# A Minibinder on the Helices and Loops of an Antitoxin Domain

The surface covered by this binder combines aromatic and methionine side chains on helices, a proline-containing loop and the end of the protein chain, with charged groups among them. It belongs to an antitoxin Xre/MbcA/ParS-like toxin-binding domain-containing protein from Paenibacillus.

Target sequence: MRDIYLKEFKPENWANMVQIYQERYAQVDPAIRAKVVESKIPKEIQIVLLPDMGEYLLTWMDRKVPALGNETPLDYLKSEEGTKALKAAILRMPR

Starting binder, 71 residues: SGYLDELREKFSEEDIFKLIRKFGATIFSWFVEAVEGFENLSEEEIEEVFDEMEEEEANFIVKALAKELSQ

Predicted complex (target, then binder):
Amino acid sequence: MRDIYLKEFKPENWANMVQIYQERYAQVDPAIRAKVVESKIPKEIQIVLLPDMGEYLLTWMDRKVPALGNETPLDYLKSEEGTKALKAAILRMPR
Amino acid sequence: SGYLDELREKFSEEDIFKLIRKFGATIFSWFVEAVEGFENLSEEEIEEVFDEMEEEEANFIVKALAKELSQ
Repeated sequence: MRDIYLKEFKPENWANMVQIYQERYAQVDPAIRAKVVESKIPKEIQIVLLPDMGEYLLTWMDRKVPALGNETPLDYLKSEEGTKALKAAILRMPR
Repeated sequence: SGYLDELREKFSEEDIFKLIRKFGATIFSWFVEAVEGFENLSEEEIEEVFDEMEEEEANFIVKALAKELSQ
């Protein structure tokens, strides 16, 4: 799964999604944002996922996800290529 | 589990479960580990999948299903 997502990754598509989510991210409950801001999750991923997932994002990051080939989002984040693959995968999530 | 009740107010059970069986493997794969054969699950088995989910997972899925049913 990682190689498929990595090949699909386009920085401009990701940057556009981050921009779309900026206003929604700013409207997230500040207490919830504060809990996630201190995590090791990259800021752009927080911006895109927190509005839809809330605090559950912290749990999801460490769960085996079938859409990620039964690896965790944190496993993807261990490398630069994995991080790009995770971003591409997130763009495929239902919203 | 009452998660599907909101959908039942707007859509028929036949349409809801047909969509879940056809498309559920794609949607559920972002949250539920090792759910294979969605197309073969009974309505009762599908309800059990929702019962085992975190509330935020179930709500995300219901929202995605509602969008797909509205198209």

All structures here are modeled, and every binding effect is computed rather than measured. Each step modifies the best design so far. Target residues are identified as such, and all others belong to the binder.

## Helix 4 opposite target Tyr56 and Arg63

In the first step, p.Glu57Val appears inconsequential for predicted binding. Glu57, on helix 4, hydrogen-bonds to target Tyr56 and forms a salt bridge with target Arg63. Valine can do neither but still rests against the tyrosine, suggesting that glutamate's polar contacts bring little net benefit. The starting design stays.

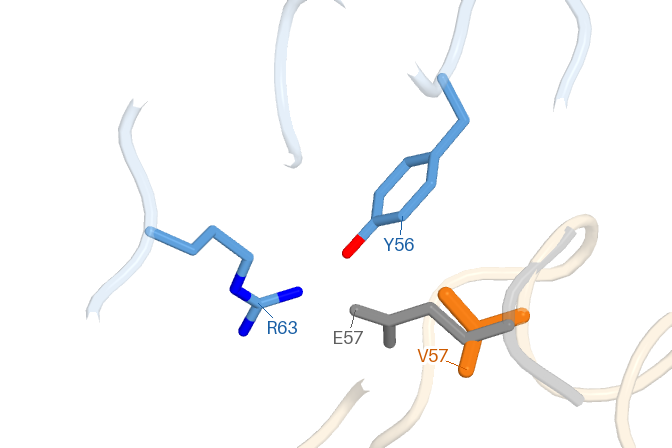
The p.Glu57Val edit beside target Tyr56 and Arg63, with the old side chain gray, the new one orange and target residues blue. Throughout, dashed lines are the polar contacts of just the one model drawn; the discussion ignores those that don't recur across predictions.

Our model suggests that p.Glu57Asp greatly enhances recognition of the target, and the edit is carried forward. Aspartate keeps the hydrogen bond and salt bridge with a shorter side chain. Elsewhere the contacts shift: Glu56 gains a hydrogen bond to target Thr59, Ala34 meets target Pro66, and Phe31 exchanges target Tyr56 for target Met93. The shorter reach may let the whole binder settle more favorably.

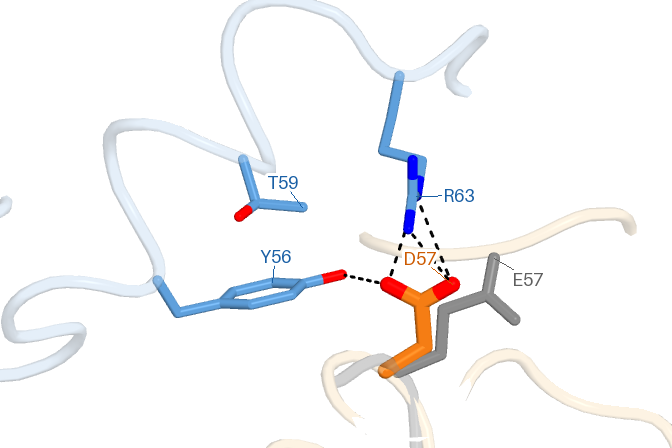
The p.Glu57Asp edit with target Tyr56, Thr59 and Arg63, the old binder laid onto the new pose.

## The surface around target Pro94

The p.Trp30Phe + p.Glu33Ile + p.Glu55Lys change seems to hurt predicted binding severely and is dropped. Trp30, on helix 2, lies against target Ala67, Ala89, Arg92, Met93 and Pro94, whereas Glu33 only grazes target Pro66 and Glu55 has no stable partner. The variant cannot be placed reliably on the target, so its contacts cannot show which edit is responsible.

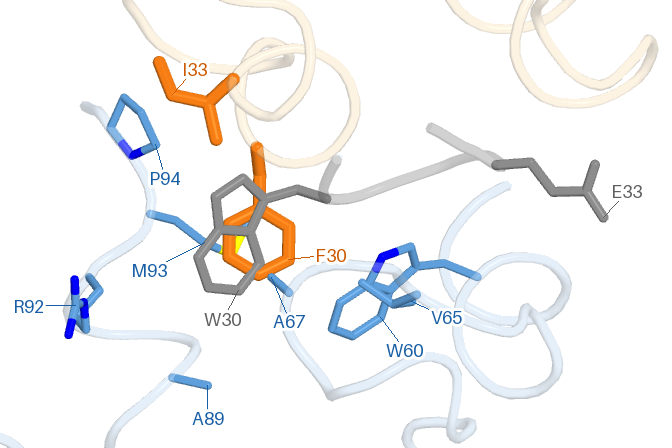
The p.Trp30Phe + p.Glu33Ile edits with target residues including Trp60, Ala67, Met93 and Pro94.

Scoring p.Ala64Leu suggests better binding to the target, and leucine is kept. Ala64, on helix 4, makes no lasting contact, while the longer leucine just reaches target Pro94. Extra nonpolar surface near the proline ring may help, although so light a touch is an incomplete explanation.

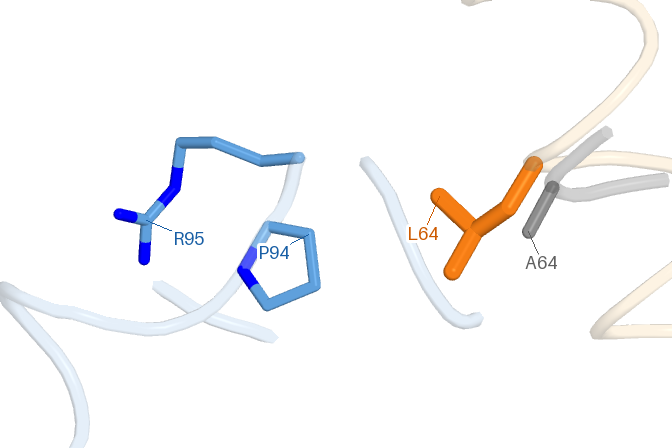
The p.Ala64Leu edit near target Pro94 and Arg95.

For binding to the target, p.Trp30Phe alone is predicted to be strongly detrimental, so tryptophan stays. The backbone hydrogen bond to target Trp60 survives, as does most of the packing, but contact with target Ala89 disappears. The single ring apparently fits this site less well than the larger indole.

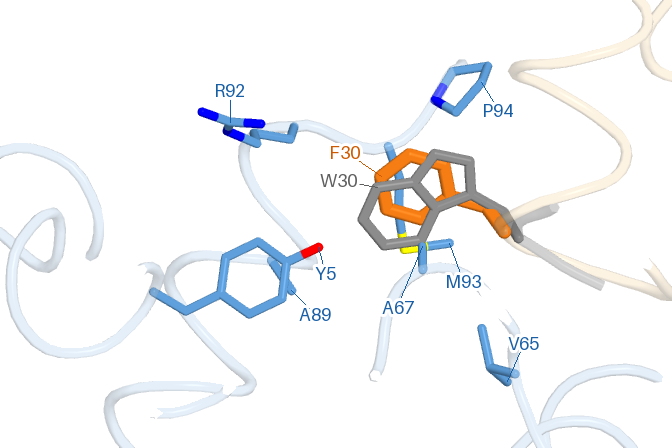
The p.Trp30Phe edit among target residues including Ala67, Ala89, Arg92 and Met93.

In the next step, p.Glu68Lys appears inconsequential for predicted binding and is set aside. Glu68, on helix 4, has no regular partner, whereas lysine hydrogen-bonds to the backbone of target Arg95. Such a bond may barely repay the cost of restraining a flexible side chain and displacing water.

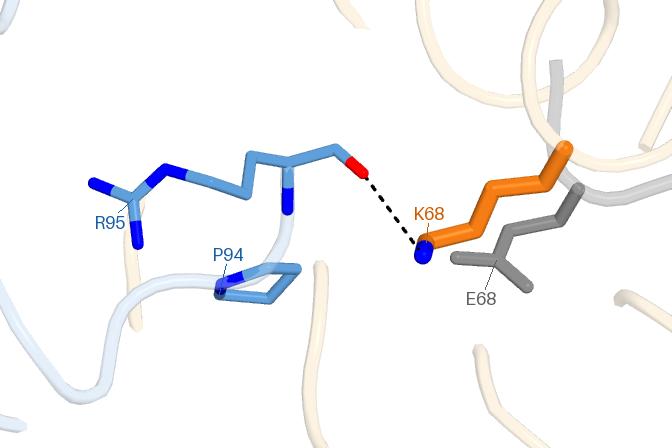
The p.Glu68Lys edit beside target Pro94 and Arg95.

Our model suggests that p.Trp30Ala + p.Glu54Gln + p.Lys67Glu greatly hinders recognition, and none of these edits is kept. Alanine preserves the backbone hydrogen bond but packs only against target Pro94. Reversing the charge at position 67 removes a salt bridge to target Asp52 and contact with target Arg95, while loop residue 54 brushes target Arg63 in either form. The losses at 30 and 67 are both plausible causes.

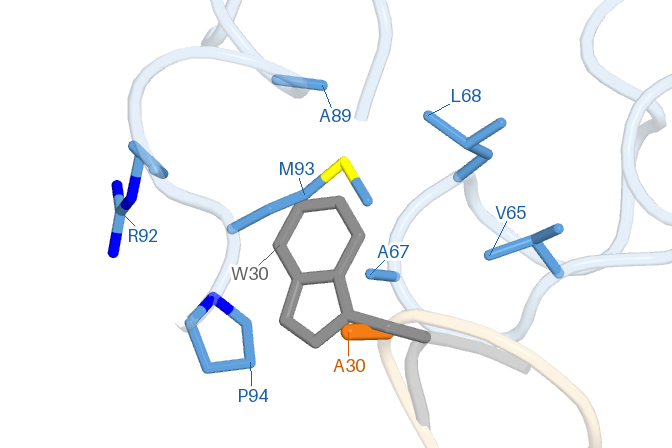
The p.Trp30Ala edit with target residues including Ala67, Ala89, Met93 and Pro94.

## The target helix from Asp52 to Trp60

The p.Phe31Tyr change seems to do nothing for predicted binding, and phenylalanine remains. On helix 2, Phe31 contacts target Tyr56, Trp60, Met93 and Pro94. Tyrosine retains all but the proline, suggesting that the shared aromatic ring matters most in this nonpolar patch.

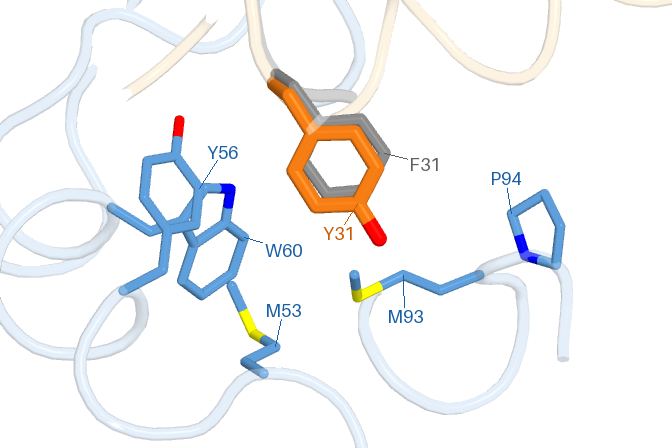
The p.Phe31Tyr edit among target Met53, Tyr56, Trp60, Met93 and Pro94.

Scoring p.Lys67Phe suggests poorer binding, so lysine stays on helix 4. Phenylalanine gives up the salt bridge to target Asp52 and only skims target Arg95. A positive charge probably suits this spot better than a nonpolar ring.

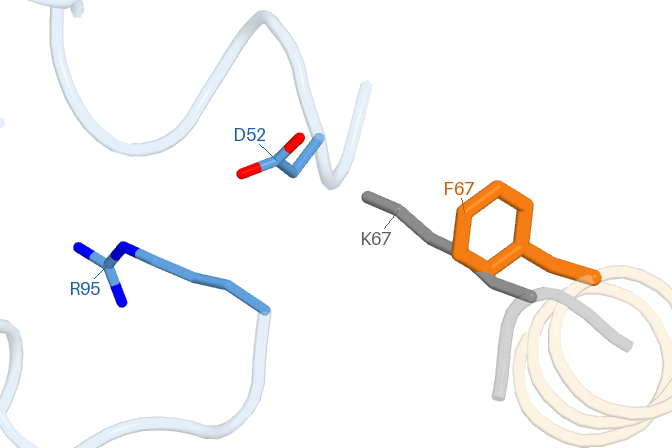
The p.Lys67Phe edit with target Asp52 and Arg95.

For binding to the target, p.Glu56Asp is predicted to be neutral and is not adopted. Aspartate still lies against target Tyr56 but loses the packing and hydrogen bond with target Thr59, which therefore seem dispensable. The shortening that helps at position 57 brings nothing next door.

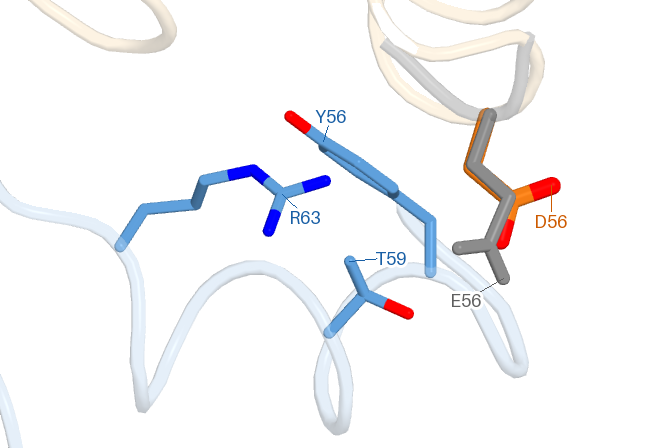
The p.Glu56Asp edit near target Tyr56, Thr59 and Arg63.

## Helix 2, the following loop and the flank of helix 4

The edit p.Phe38Val appears beneficial to predicted binding and joins the best design so far. Neither side chain at this loop position makes sustained contact with the target, so the contacts do not explain the gain.

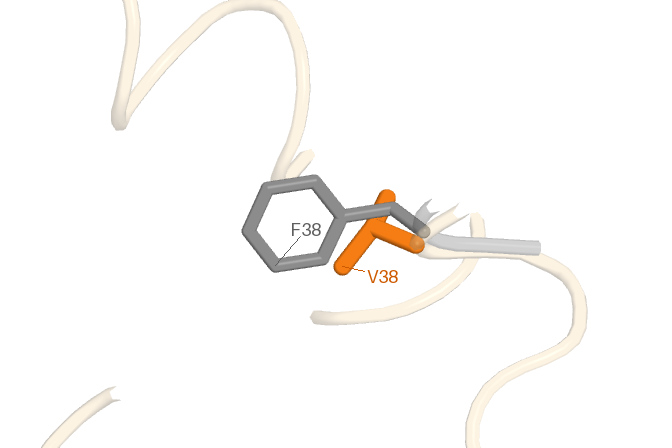
The p.Phe38Val edit, with no target residue close enough to be drawn.

Our model suggests that p.Phe31Met strongly hinders recognition, and the edit is discarded. Where the ring sits firmly against target Tyr56, Trp60 and Met93, methionine makes only glancing contact with these and target Arg63. Given the tolerance for tyrosine, the site seems to call for a flat, rigid ring as well as hydrophobicity.

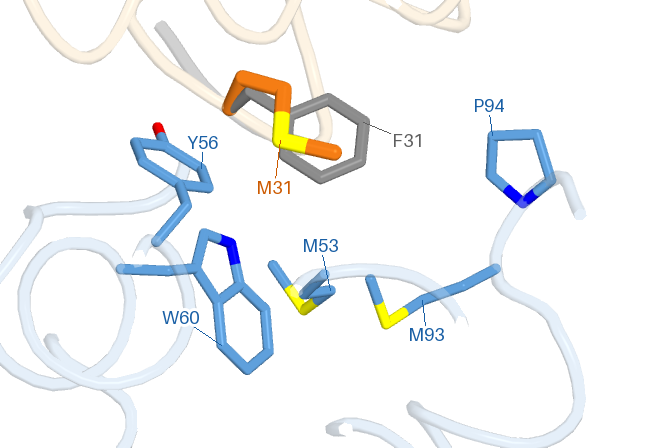
The p.Phe31Met edit among target Met53, Tyr56, Trp60, Met93 and Pro94.

With Val38 now present, the p.Glu68Lys change seems to do nothing for predicted binding and is left out. Lysine brushes target Pro94 and Arg95 where glutamate has no stable contact, apparently too lightly to matter.

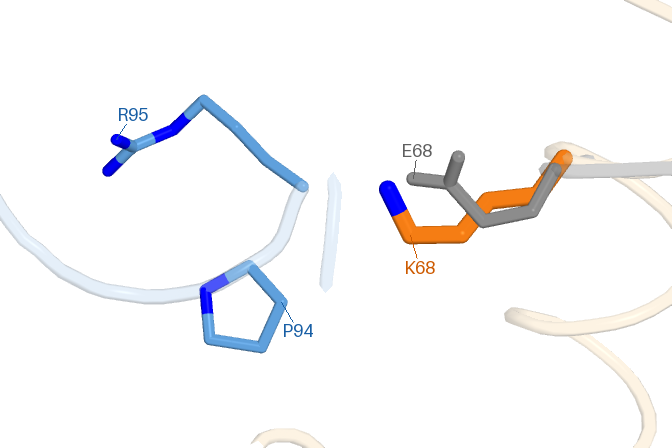
The p.Glu68Lys edit near target Pro94 and Arg95.

Scoring p.Ala34Met + p.Glu56Gln + p.Leu64Tyr suggests poorer binding, and the set is dropped. Met34 touches target Pro66 as alanine does. Gln56 keeps the hydrogen bond to target Thr59 but leaves target Tyr56, while Tyr64 keeps target Pro94 but loses target Arg95. Either loss could contribute, and this step does not separate the edits.

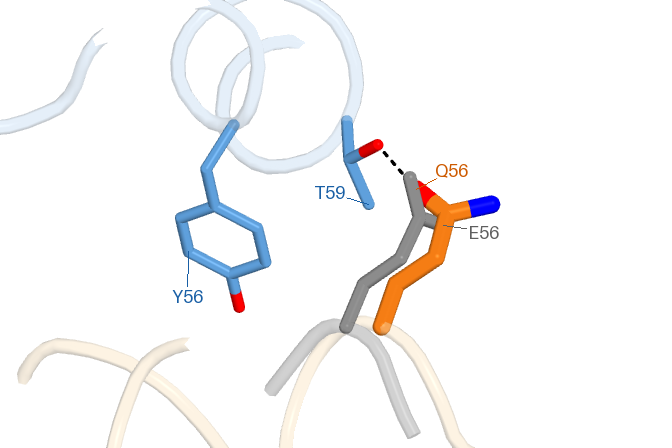
The p.Glu56Gln edit beside target Tyr56 and Thr59.

For binding to the target, p.Phe31Tyr is predicted to be neutral in the Val38 design, so Phe31 stays. Tyrosine preserves the packing against target Tyr56, Trp60 and Met93 and adds a hydrogen bond to the backbone of target Pro94. That bond may simply compensate for the hydroxyl's lost contact with water.

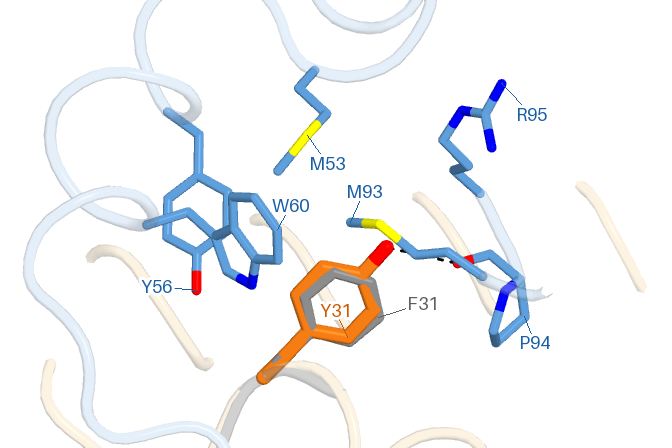
The p.Phe31Tyr edit with target Met53, Tyr56, Trp60, Met93, Pro94 and Arg95.

## The target loop around Pro66 and Ala67

The edit p.Trp30His appears detrimental to predicted binding and is not kept. Histidine holds the backbone hydrogen bond to target Trp60 but no longer reaches target Ala89 or Arg92. Like phenylalanine, it seems unable to reproduce the indole's fit, though the contacts do not explain its milder penalty.

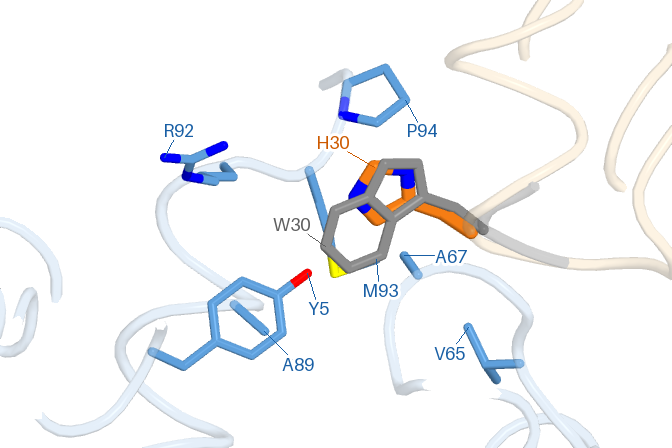
The p.Trp30His edit among target residues including Ala67, Ala89, Arg92 and Pro94.

Our model suggests that p.Ser29Leu + p.Lys63Glu + p.Leu64His greatly hinders recognition, leaving the best design so far unchanged. On helix 2, Leu29 keeps serine's main-chain hydrogen bond to target Ala67 and adds packing against target Pro66 and Ala67. On helix 4, Glu63 loses a faint contact with target Asp52, His64 leaves target Pro94 and Arg95, and the Lys67 salt bridge breaks. Charge repulsion and lost packing may loosen this flank, but no single edit can be blamed.

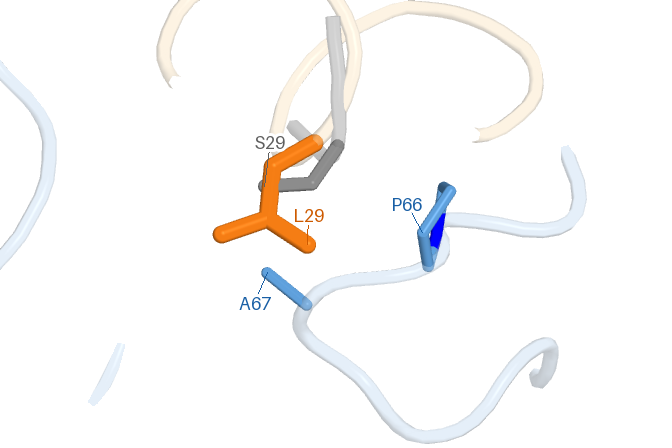
The p.Ser29Leu edit beside target Pro66 and Ala67.

The p.Phe23Glu + p.Val32Gly + p.Glu68Lys change seems to help predicted binding, and all three edits are carried forward. Position 23, on helix 2, has no stable target contact before or after. Loop residue 32 now grazes target Lys64 as well as target Pro66, and Lys68 lightly meets target Arg95. Meanwhile Thr26 gains contact with target Pro94, and Trp30 gains packing against target Trp60. Glycine's flexibility might let helix 2 settle differently, but the credit belongs to the combination, of which p.Glu68Lys alone is predicted to be neutral.

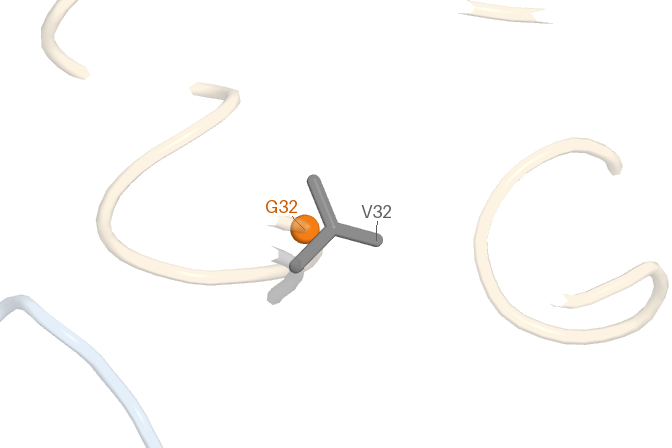
The p.Val32Gly edit, with no target residue near enough to be drawn.

Scoring p.Ser29Val + p.Trp30Gly + p.Glu56Gln suggests poorer binding, and these edits are dropped. Val29 adds packing against target Pro66 and Ala67, Gln56 keeps glutamate's contacts, and the backbone hydrogen bonds at 29 and 30 persist. Gly30 loses all of the indole's packing, the likeliest cause given the single edits there, although the penalty does not simply track side-chain size.

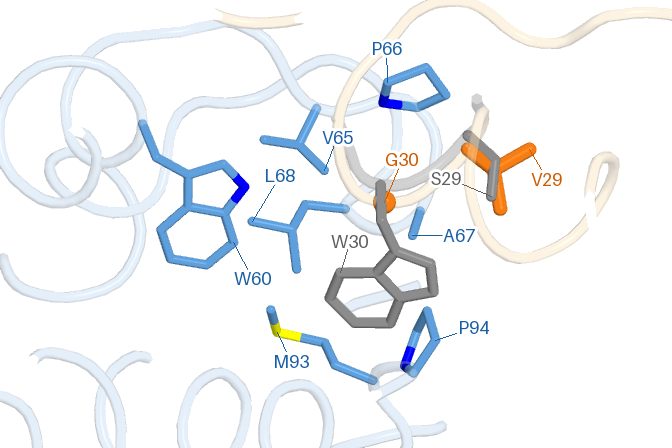
The p.Ser29Val + p.Trp30Gly edits with target residues including Trp60, Pro66, Ala67 and Pro94.

## The whole interface

The best design overall carries p.Phe23Glu + p.Val32Gly + p.Phe38Val + p.Glu57Asp + p.Ala64Leu + p.Glu68Lys. It is predicted to bind far better than the starting design, and its interface is modeled with confidence.

Final binder: SGYLDELREKFSEEDIFKLIRKEGATIFSWFGEAVEGVENLSEEEIEEVFDEMEEEDANFIVKLLAKKLSQ

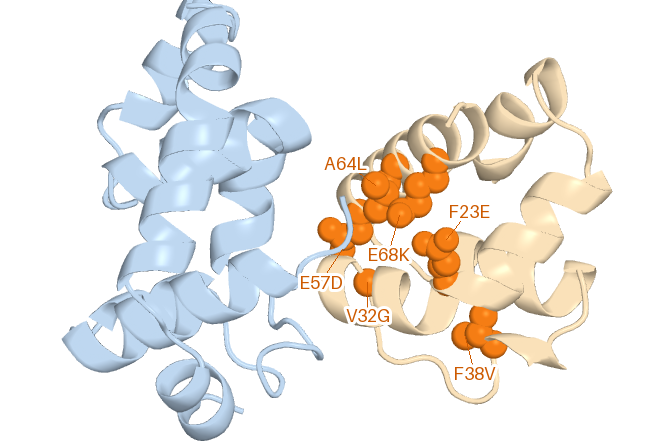
The final complex, with the target pale blue, the binder pale orange and side chains that differ from the start as orange spheres.

The predictions favor a pair of aromatic anchors on helix 2: tryptophan at 30, reaching from target Ala67 to target Ala89 and Pro94, and phenylalanine or tyrosine at 31, against target Trp60 and Met93. On helix 4 they favor aspartate at 57 for target Tyr56 and Arg63, leucine at 64 near the end of the target chain, and lysine at 67 opposite target Asp52. They also favor Val38 and the combination of Glu23, Gly32 and Lys68, for reasons the contacts leave open.

They weigh against smaller residues at 30, a flexible chain in place of the ring at 31, and loss of the positive charge at 67. Extra hydrogen bonds to the backbone at the target's C-terminus bring no predicted gain on their own.